The target is a Myb/SANT-like DNA-binding domain-containing protein from Glomeromycetes.

Target sequence: MVEWTDSQIRILIDERRNRNDEYHNFGRNRIRFWDSIATRINQEHNTSFNGYQCKEKFMNLVRDYNDQIFFAYV

Starting nanobody, numbered sequentially along the chain: QVQLAESGGGLVQAGGSLRLSCAASGRTFSTSAMGWFRQAPGKERDFVAGITSRKGITYYADSVKGRFTITRDNYKNTLYLQMDSLKPEDTAVYYCKGRDVSFDDGVFSDVWGQGTLVTVSS

Predicted structure:
């Protein structure tokens, strides 16, 4: 149901990386940061993501990458 | 920052069982894969068993398949290794491994426990 395309994932990762200082400046309001990314993706891809979905997807991408690194040295 | 502490090692006769525990502190336990490694005297550290962070998929070295079981309790932040049908060749220092990952801080590093000695007598 909630499937992410490669281009949507690239937007998500690039925004988090390129706006790192802004992210940290939000403090308790970091959902607003994720909401802004959702707005951009929705406009470009005609989707209906929200900020929570963006945060969750990003966190899962980090976990998946870390798992790959862990088992690459086995 | 993640810190790992193993316990449960000891002396056991061949055919016996032990359960190792690895307590994690710091960043959440569920953010990385975790695993057990072992190092016998004069040998390199070898993979024993691992478990993925999201789906809980388990992997085992051929030498321990069917005898050892890895499990994880995300509520207690503890990794376990149930070791059954122990053999003298299982004698080693057993290490718990995880990773400390912070995208915000650029931290991507392995974390090891101090080790717990398992001695299997014939």

All structures and effects on binding described here are computed predictions, not measurements.

The first mutant carries R99K in the binder's CDR3, and its predicted affinity is lower than that of the starting design. R99 hydrogen-bonds to target N66 and lies against I69 and F70. Lysine keeps the charge but lacks the flat guanidinium group, which may be needed to do both jobs. The mutant cannot be placed reliably on the target, so this reading is tentative. The starting design remains the incumbent.

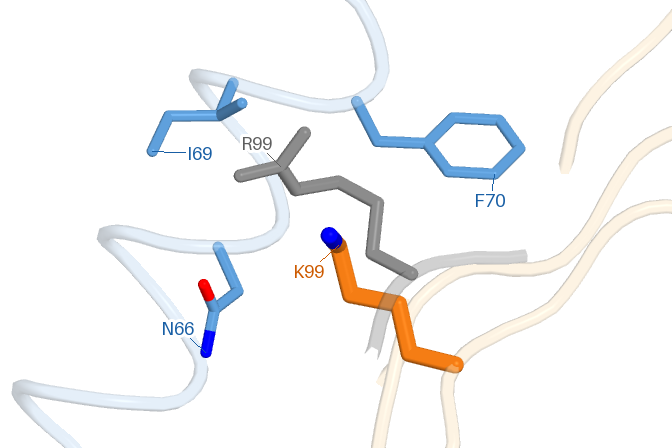
R99K beside target N66, I69 and F70, with the old side chain in gray, the new one in orange and target residues in blue. Throughout, dashed lines are the polar contacts of just the one model drawn; the description keeps to bonds found in a majority of the models.

Combining T52M in CDR2 with F103D in CDR3 is expected to reduce affinity. In the incumbent, T52 touches target F71, while F103 rests on target R16 and F58. Trading that aromatic ring for a small acid plausibly costs nonpolar contact, but the mutant's binding geometry is uncertain and either substitution could be responsible.

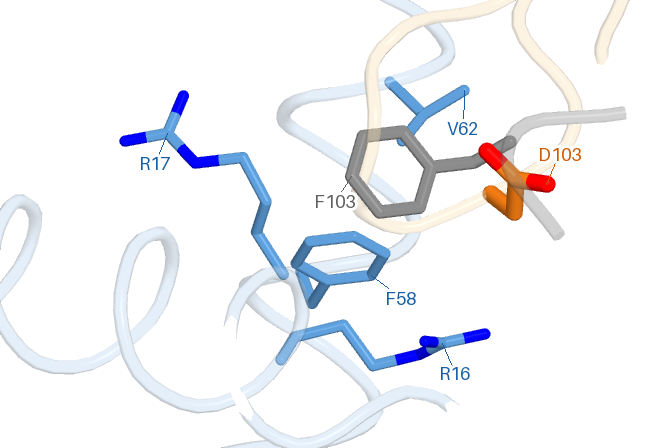
F103D, with the mutant overlaid on the earlier pose, near target R16, R17, F58 and V62.

A33P in CDR1 and S109E in CDR3 together give a predicted gain, and this mutant becomes the incumbent. A33 contacts target D67, F70 and F71 and makes a backbone hydrogen bond to D67. Proline, which has no amide hydrogen, gives up that bond and sits against N66, D67 and F70, while binder S30 and T31 pick up target R63. Position 109 has no persistent contact before or after. Proline may hold CDR1 in a useful shape, though its share of the gain is not isolated.

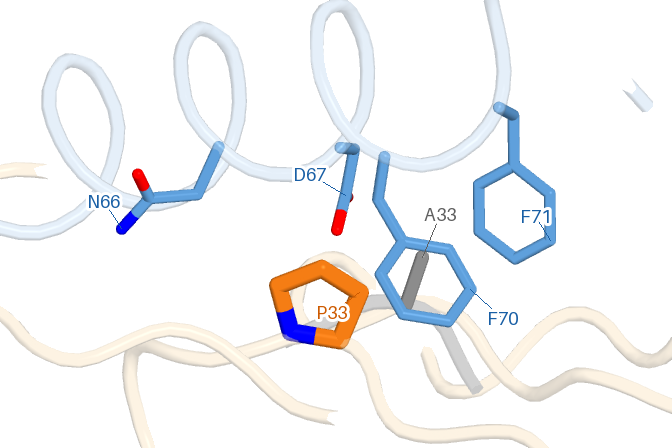
A33P with target N66, D67, F70 and F71.

At the same CDR1 position, P33W has a negative predicted effect. Tryptophan keeps target D67 and F70 but exchanges N66 for F71. Binder S32 gains hydrogen bonds, while S30, T31 and S53 lose interactions with target R63. The bulky ring seems to rearrange the loop's contacts unfavorably, and proline stays.

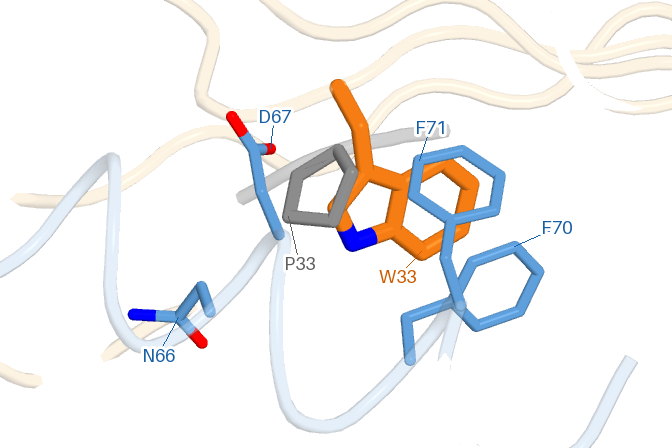
P33W with target N66, D67, F70 and F71.

G106L in CDR3 is expected to enhance affinity and is carried forward. Glycine makes no lasting contact, whereas leucine reaches target R16 and F58, and the backbones of binder F103 and D104 gain hydrogen bonds to R16. Covering the phenyl ring and the arginine's aliphatic stem with a nonpolar side chain probably outweighs the contacts that binder S30 and S53 lose at target R63.

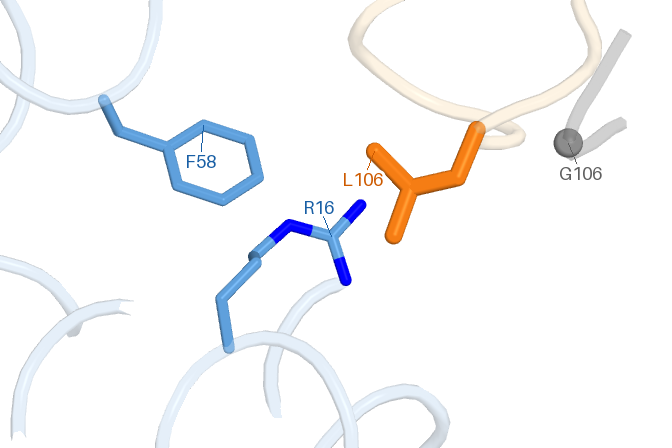
G106L near target R16 and F58, with the old binder overlaid on the new pose.

With G35L in CDR1, predicted affinity is lower. Glycine only grazes target F70. Leucine contacts both F70 and F71, but the binder's framework residue F47 loses its hold on F71. The added side chain may crowd an aromatic patch that is already well covered.

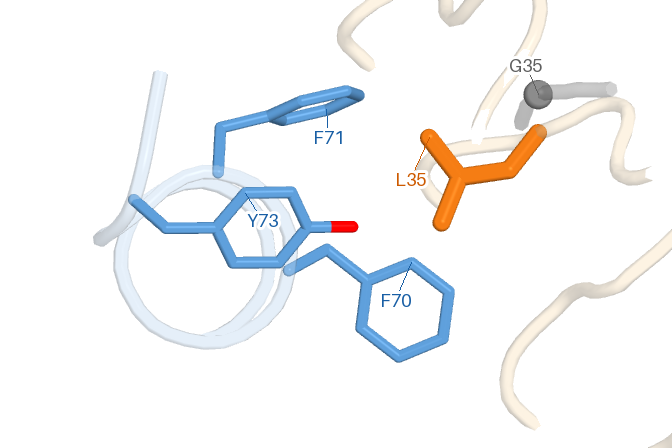
G35L with target F70, F71 and Y73.

The CDR3 pair R99T and L106K brings a predicted loss. Threonine gives up the arginine's hydrogen bond to target N66 and its contact with I69, and only skims N66 and F70. Lysine at 106 leaves target R16 and F58, perhaps repelled by the arginine. Both sites lose contacts, so the cost cannot be assigned to one.

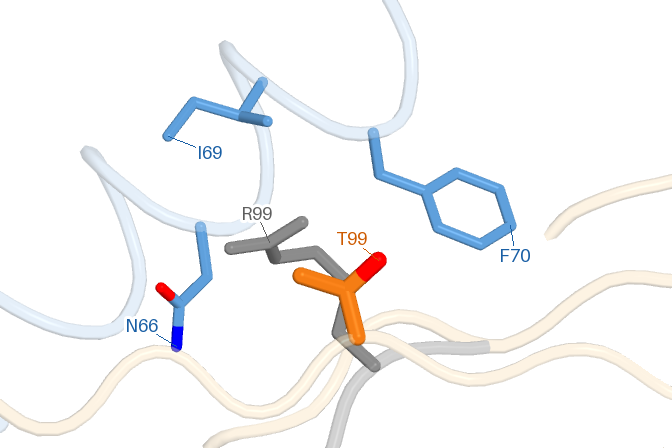
R99T with target N66, I69 and F70.

L106T alone is expected to reduce affinity. Threonine does not maintain the leucine's contacts with target R16 and F58. Binder F103 also loses its bond to R16 and its contact with M59, and binder D104 its bond to target Y23. Taken with glycine and lysine, this suggests that position 106 needs both reach and nonpolar character.

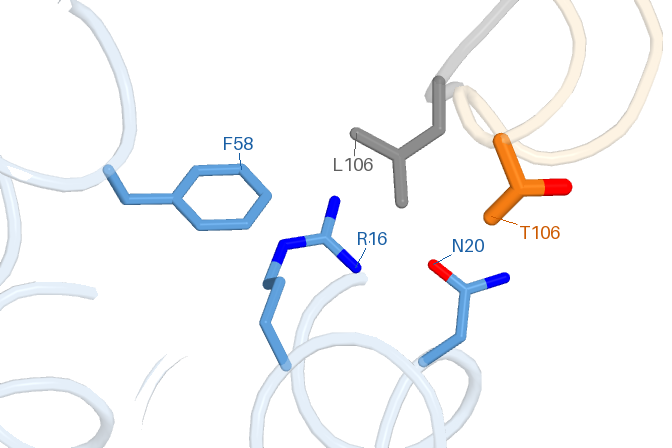
L106T with target R16, N20 and F58.

For T31D in CDR1 with D105E in CDR3, the predicted effect is positive, and both enter the incumbent. A glancing contact between T31 and target R63 becomes a salt bridge, and binder S53 regains its hydrogen bond to the R63 backbone. Either acid at 105 merely brushes target H24. The new charge pair is the likelier explanation, although neither substitution is tested alone.

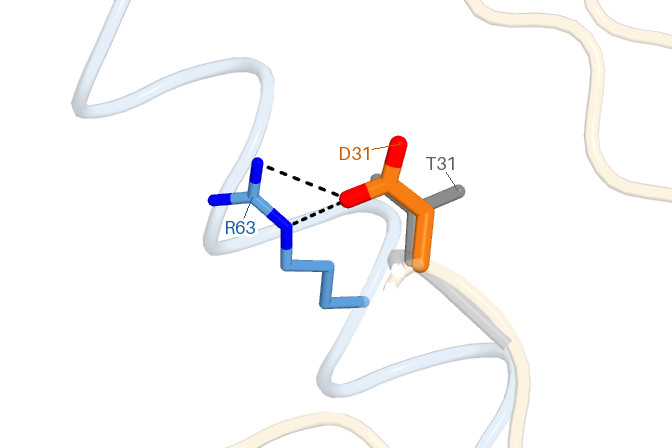
T31D with target R63.

Pairing G35F in CDR1 with R99K in CDR3 produces a large predicted loss. Phenylalanine meets target F70 and F71, and binder F47 again loses F71, as it does with leucine at 35. Lysine still touches target N66 but has neither the hydrogen bond nor the contacts with I69 and F70. Both substitutions disturb the same end of the target helix, which may explain the size of the loss.

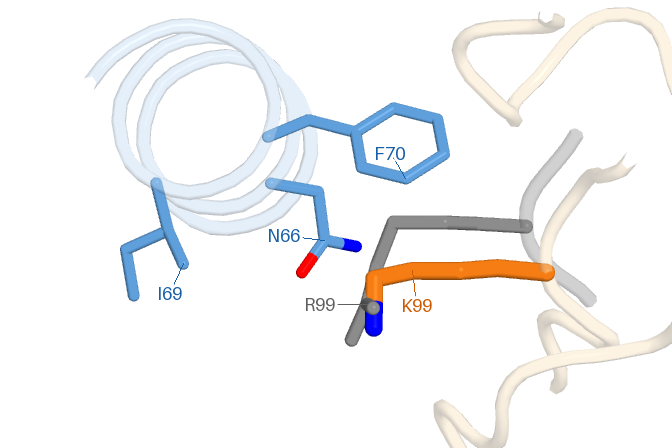
R99K with target N66, I69 and F70.

Predicted affinity is higher with V107T in CDR3, which becomes the incumbent. Neither valine nor threonine engages the target consistently, so the contacts do not explain the gain.

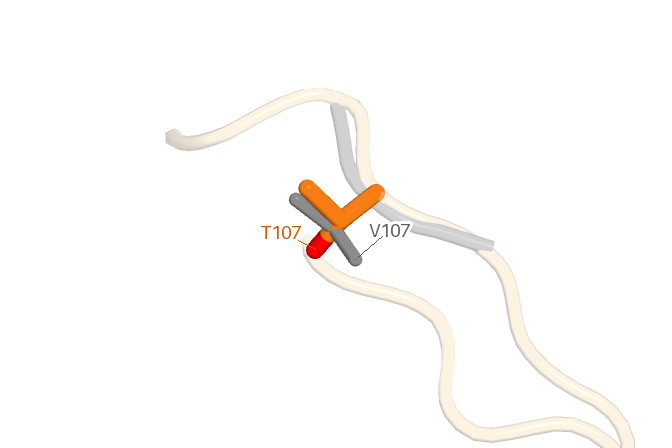
V107T, with no target residue close enough to be drawn.

D100M and E105Y, both in CDR3, have a negative predicted effect. Position 100 has no stable target contact in either form. Tyrosine at 105 moves onto target M59 and V62, while binder F103 loses M59 and its backbone bond to target R16. The tyrosine may compete for a surface that F103 already serves, though the methionine could also alter the loop.

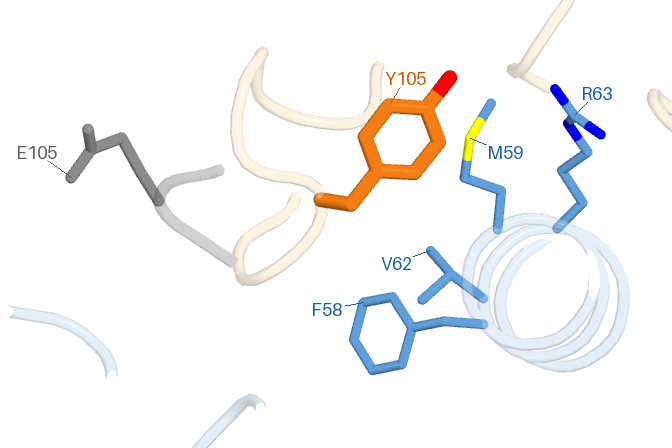
E105Y near target F58, M59, V62 and R63, with the old binder overlaid on the new pose.

The CDR3 substitution F103L gives a predicted loss. In the incumbent, the phenyl ring spans target M59, V62 and R63. Leucine retains M59, V62 and the backbone bond to target R16 but no longer reaches R63. Hydrophobicity alone appears insufficient here, and the broader ring probably covers the helix better.

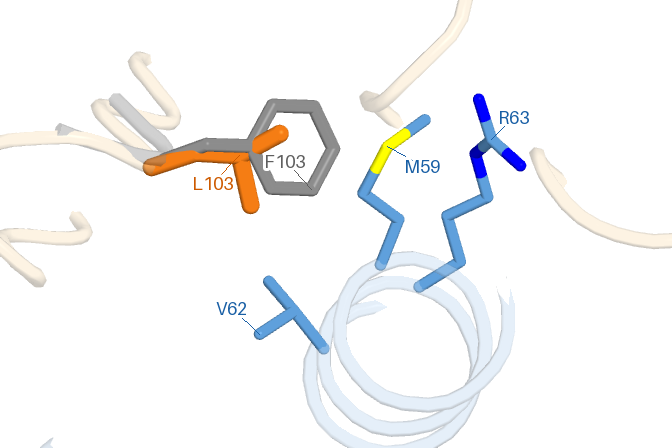
F103L with target M59, V62 and R63.

In CDR2, G50N with R54S is expected to reduce affinity. R54 forms a salt bridge with target D64, touches N60 and bonds to D67 through its backbone, whereas serine offers only a hydrogen bond to D64. Asparagine at 50 presses against target F70 and F71, where glycine hardly reaches F71, and binder F47 once more loses F71. Either the missing charge pair or crowding could account for the result.

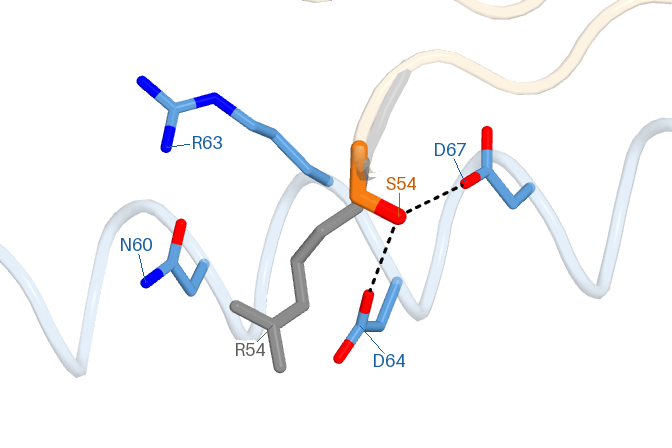
R54S with target N60, R63, D64 and D67.

With E105F in CDR3, predicted affinity is lower. Phenylalanine makes fuller contact with target H24 than glutamate does, and binder R54 gains contact with target R63. These additions leave the loss unexplained, and they show that more contact need not mean a better prediction.

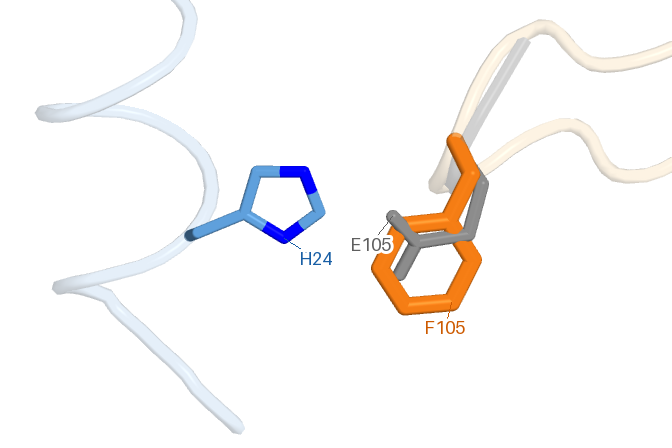
E105F with target H24.

The mutant carrying P33K in CDR1 and S53V in CDR2 is expected to reduce affinity sharply. Lysine keeps the proline's partners and adds a salt bridge to target D67. Valine, however, has no hydroxyl and loses all of the serine's hydrogen bonds to D67 and the target R63 backbone. The bonds from binder R54 to D67 and from binder R99 to target N66 also disappear. The new charge pair apparently cannot replace this network, although the two substitutions are not separated.

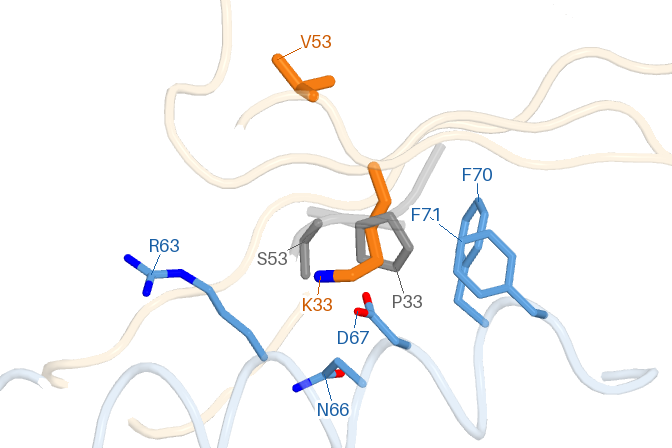
P33K and S53V with target R63, N66, D67, F70 and F71.

Y59R in CDR2 leaves predicted affinity essentially unchanged. Arginine preserves the tyrosine's contact with target F71, and also touches V74 and hydrogen-bonds to its backbone. A bond at the target's presumably mobile terminus may be worth little. The incumbent keeps Y59.

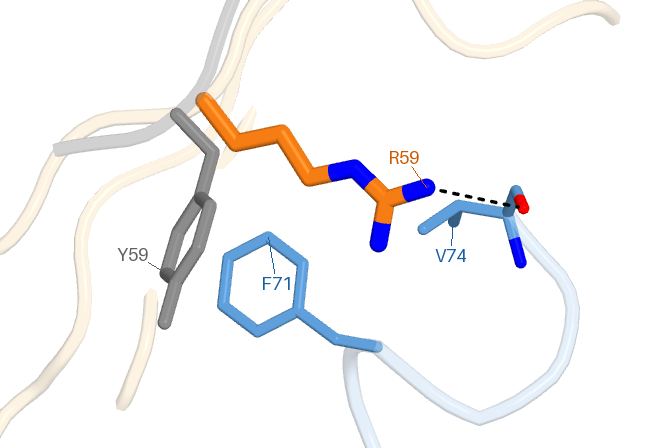
Y59R with target F71 and V74.

The best design is therefore the incumbent established by V107T. It carries T31D, A33P, D105E, G106L, V107T and S109E, its modelled interface is confident, and its predicted affinity is far higher than that of the starting nanobody.

Final sequence: QVQLAESGGGLVQAGGSLRLSCAASGRTFSDSPMGWFRQAPGKERDFVAGITSRKGITYYADSVKGRFTITRDNYKNTLYLQMDSLKPEDTAVYYCKGRDVSFDELTFEDVWGQGTLVTVSS

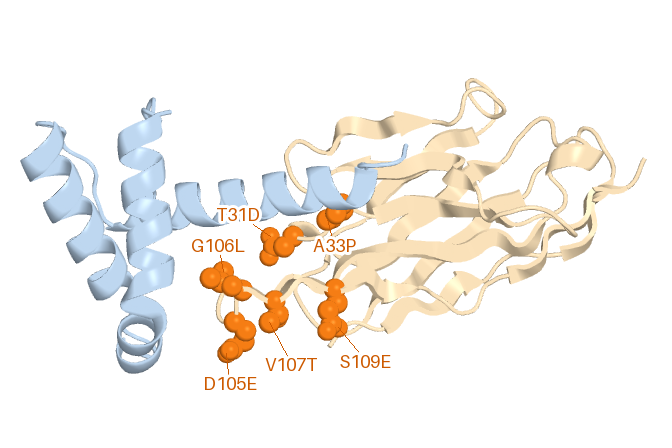
The final complex, with the target in pale blue, the binder in pale orange and side chains that differ from the start as orange spheres.

Against this target, the predictions favor a binder that matches the polar middle of the helix running from F58 to F71. That means an acid at binder position 31 for target R63, arginine at 54 for target D64, serine at 53 for target D67, and a compact proline at 33 alongside. Arginine at 99 links target N66 to I69 and F70, and lysine is a poor replacement.

On either side, they favor nonpolar cover. Binder F103 lies across target M59, V62 and R63, and binder L106 covers target R16 and F58, with binder D104 adding polar links to target Y23 and R30. At the other end, binder F37, F47 and Y59 surround target F70 and F71, and position 59 also tolerates arginine.

The predictions argue against enlarging the binder's glycines at 35 and 50, since every such mutant separates F47 from target F71. They also disfavor aromatic residues at 105, polar residues at 106, tryptophan at 33, and new contacts gained at the expense of the hydrogen bonds around target D67.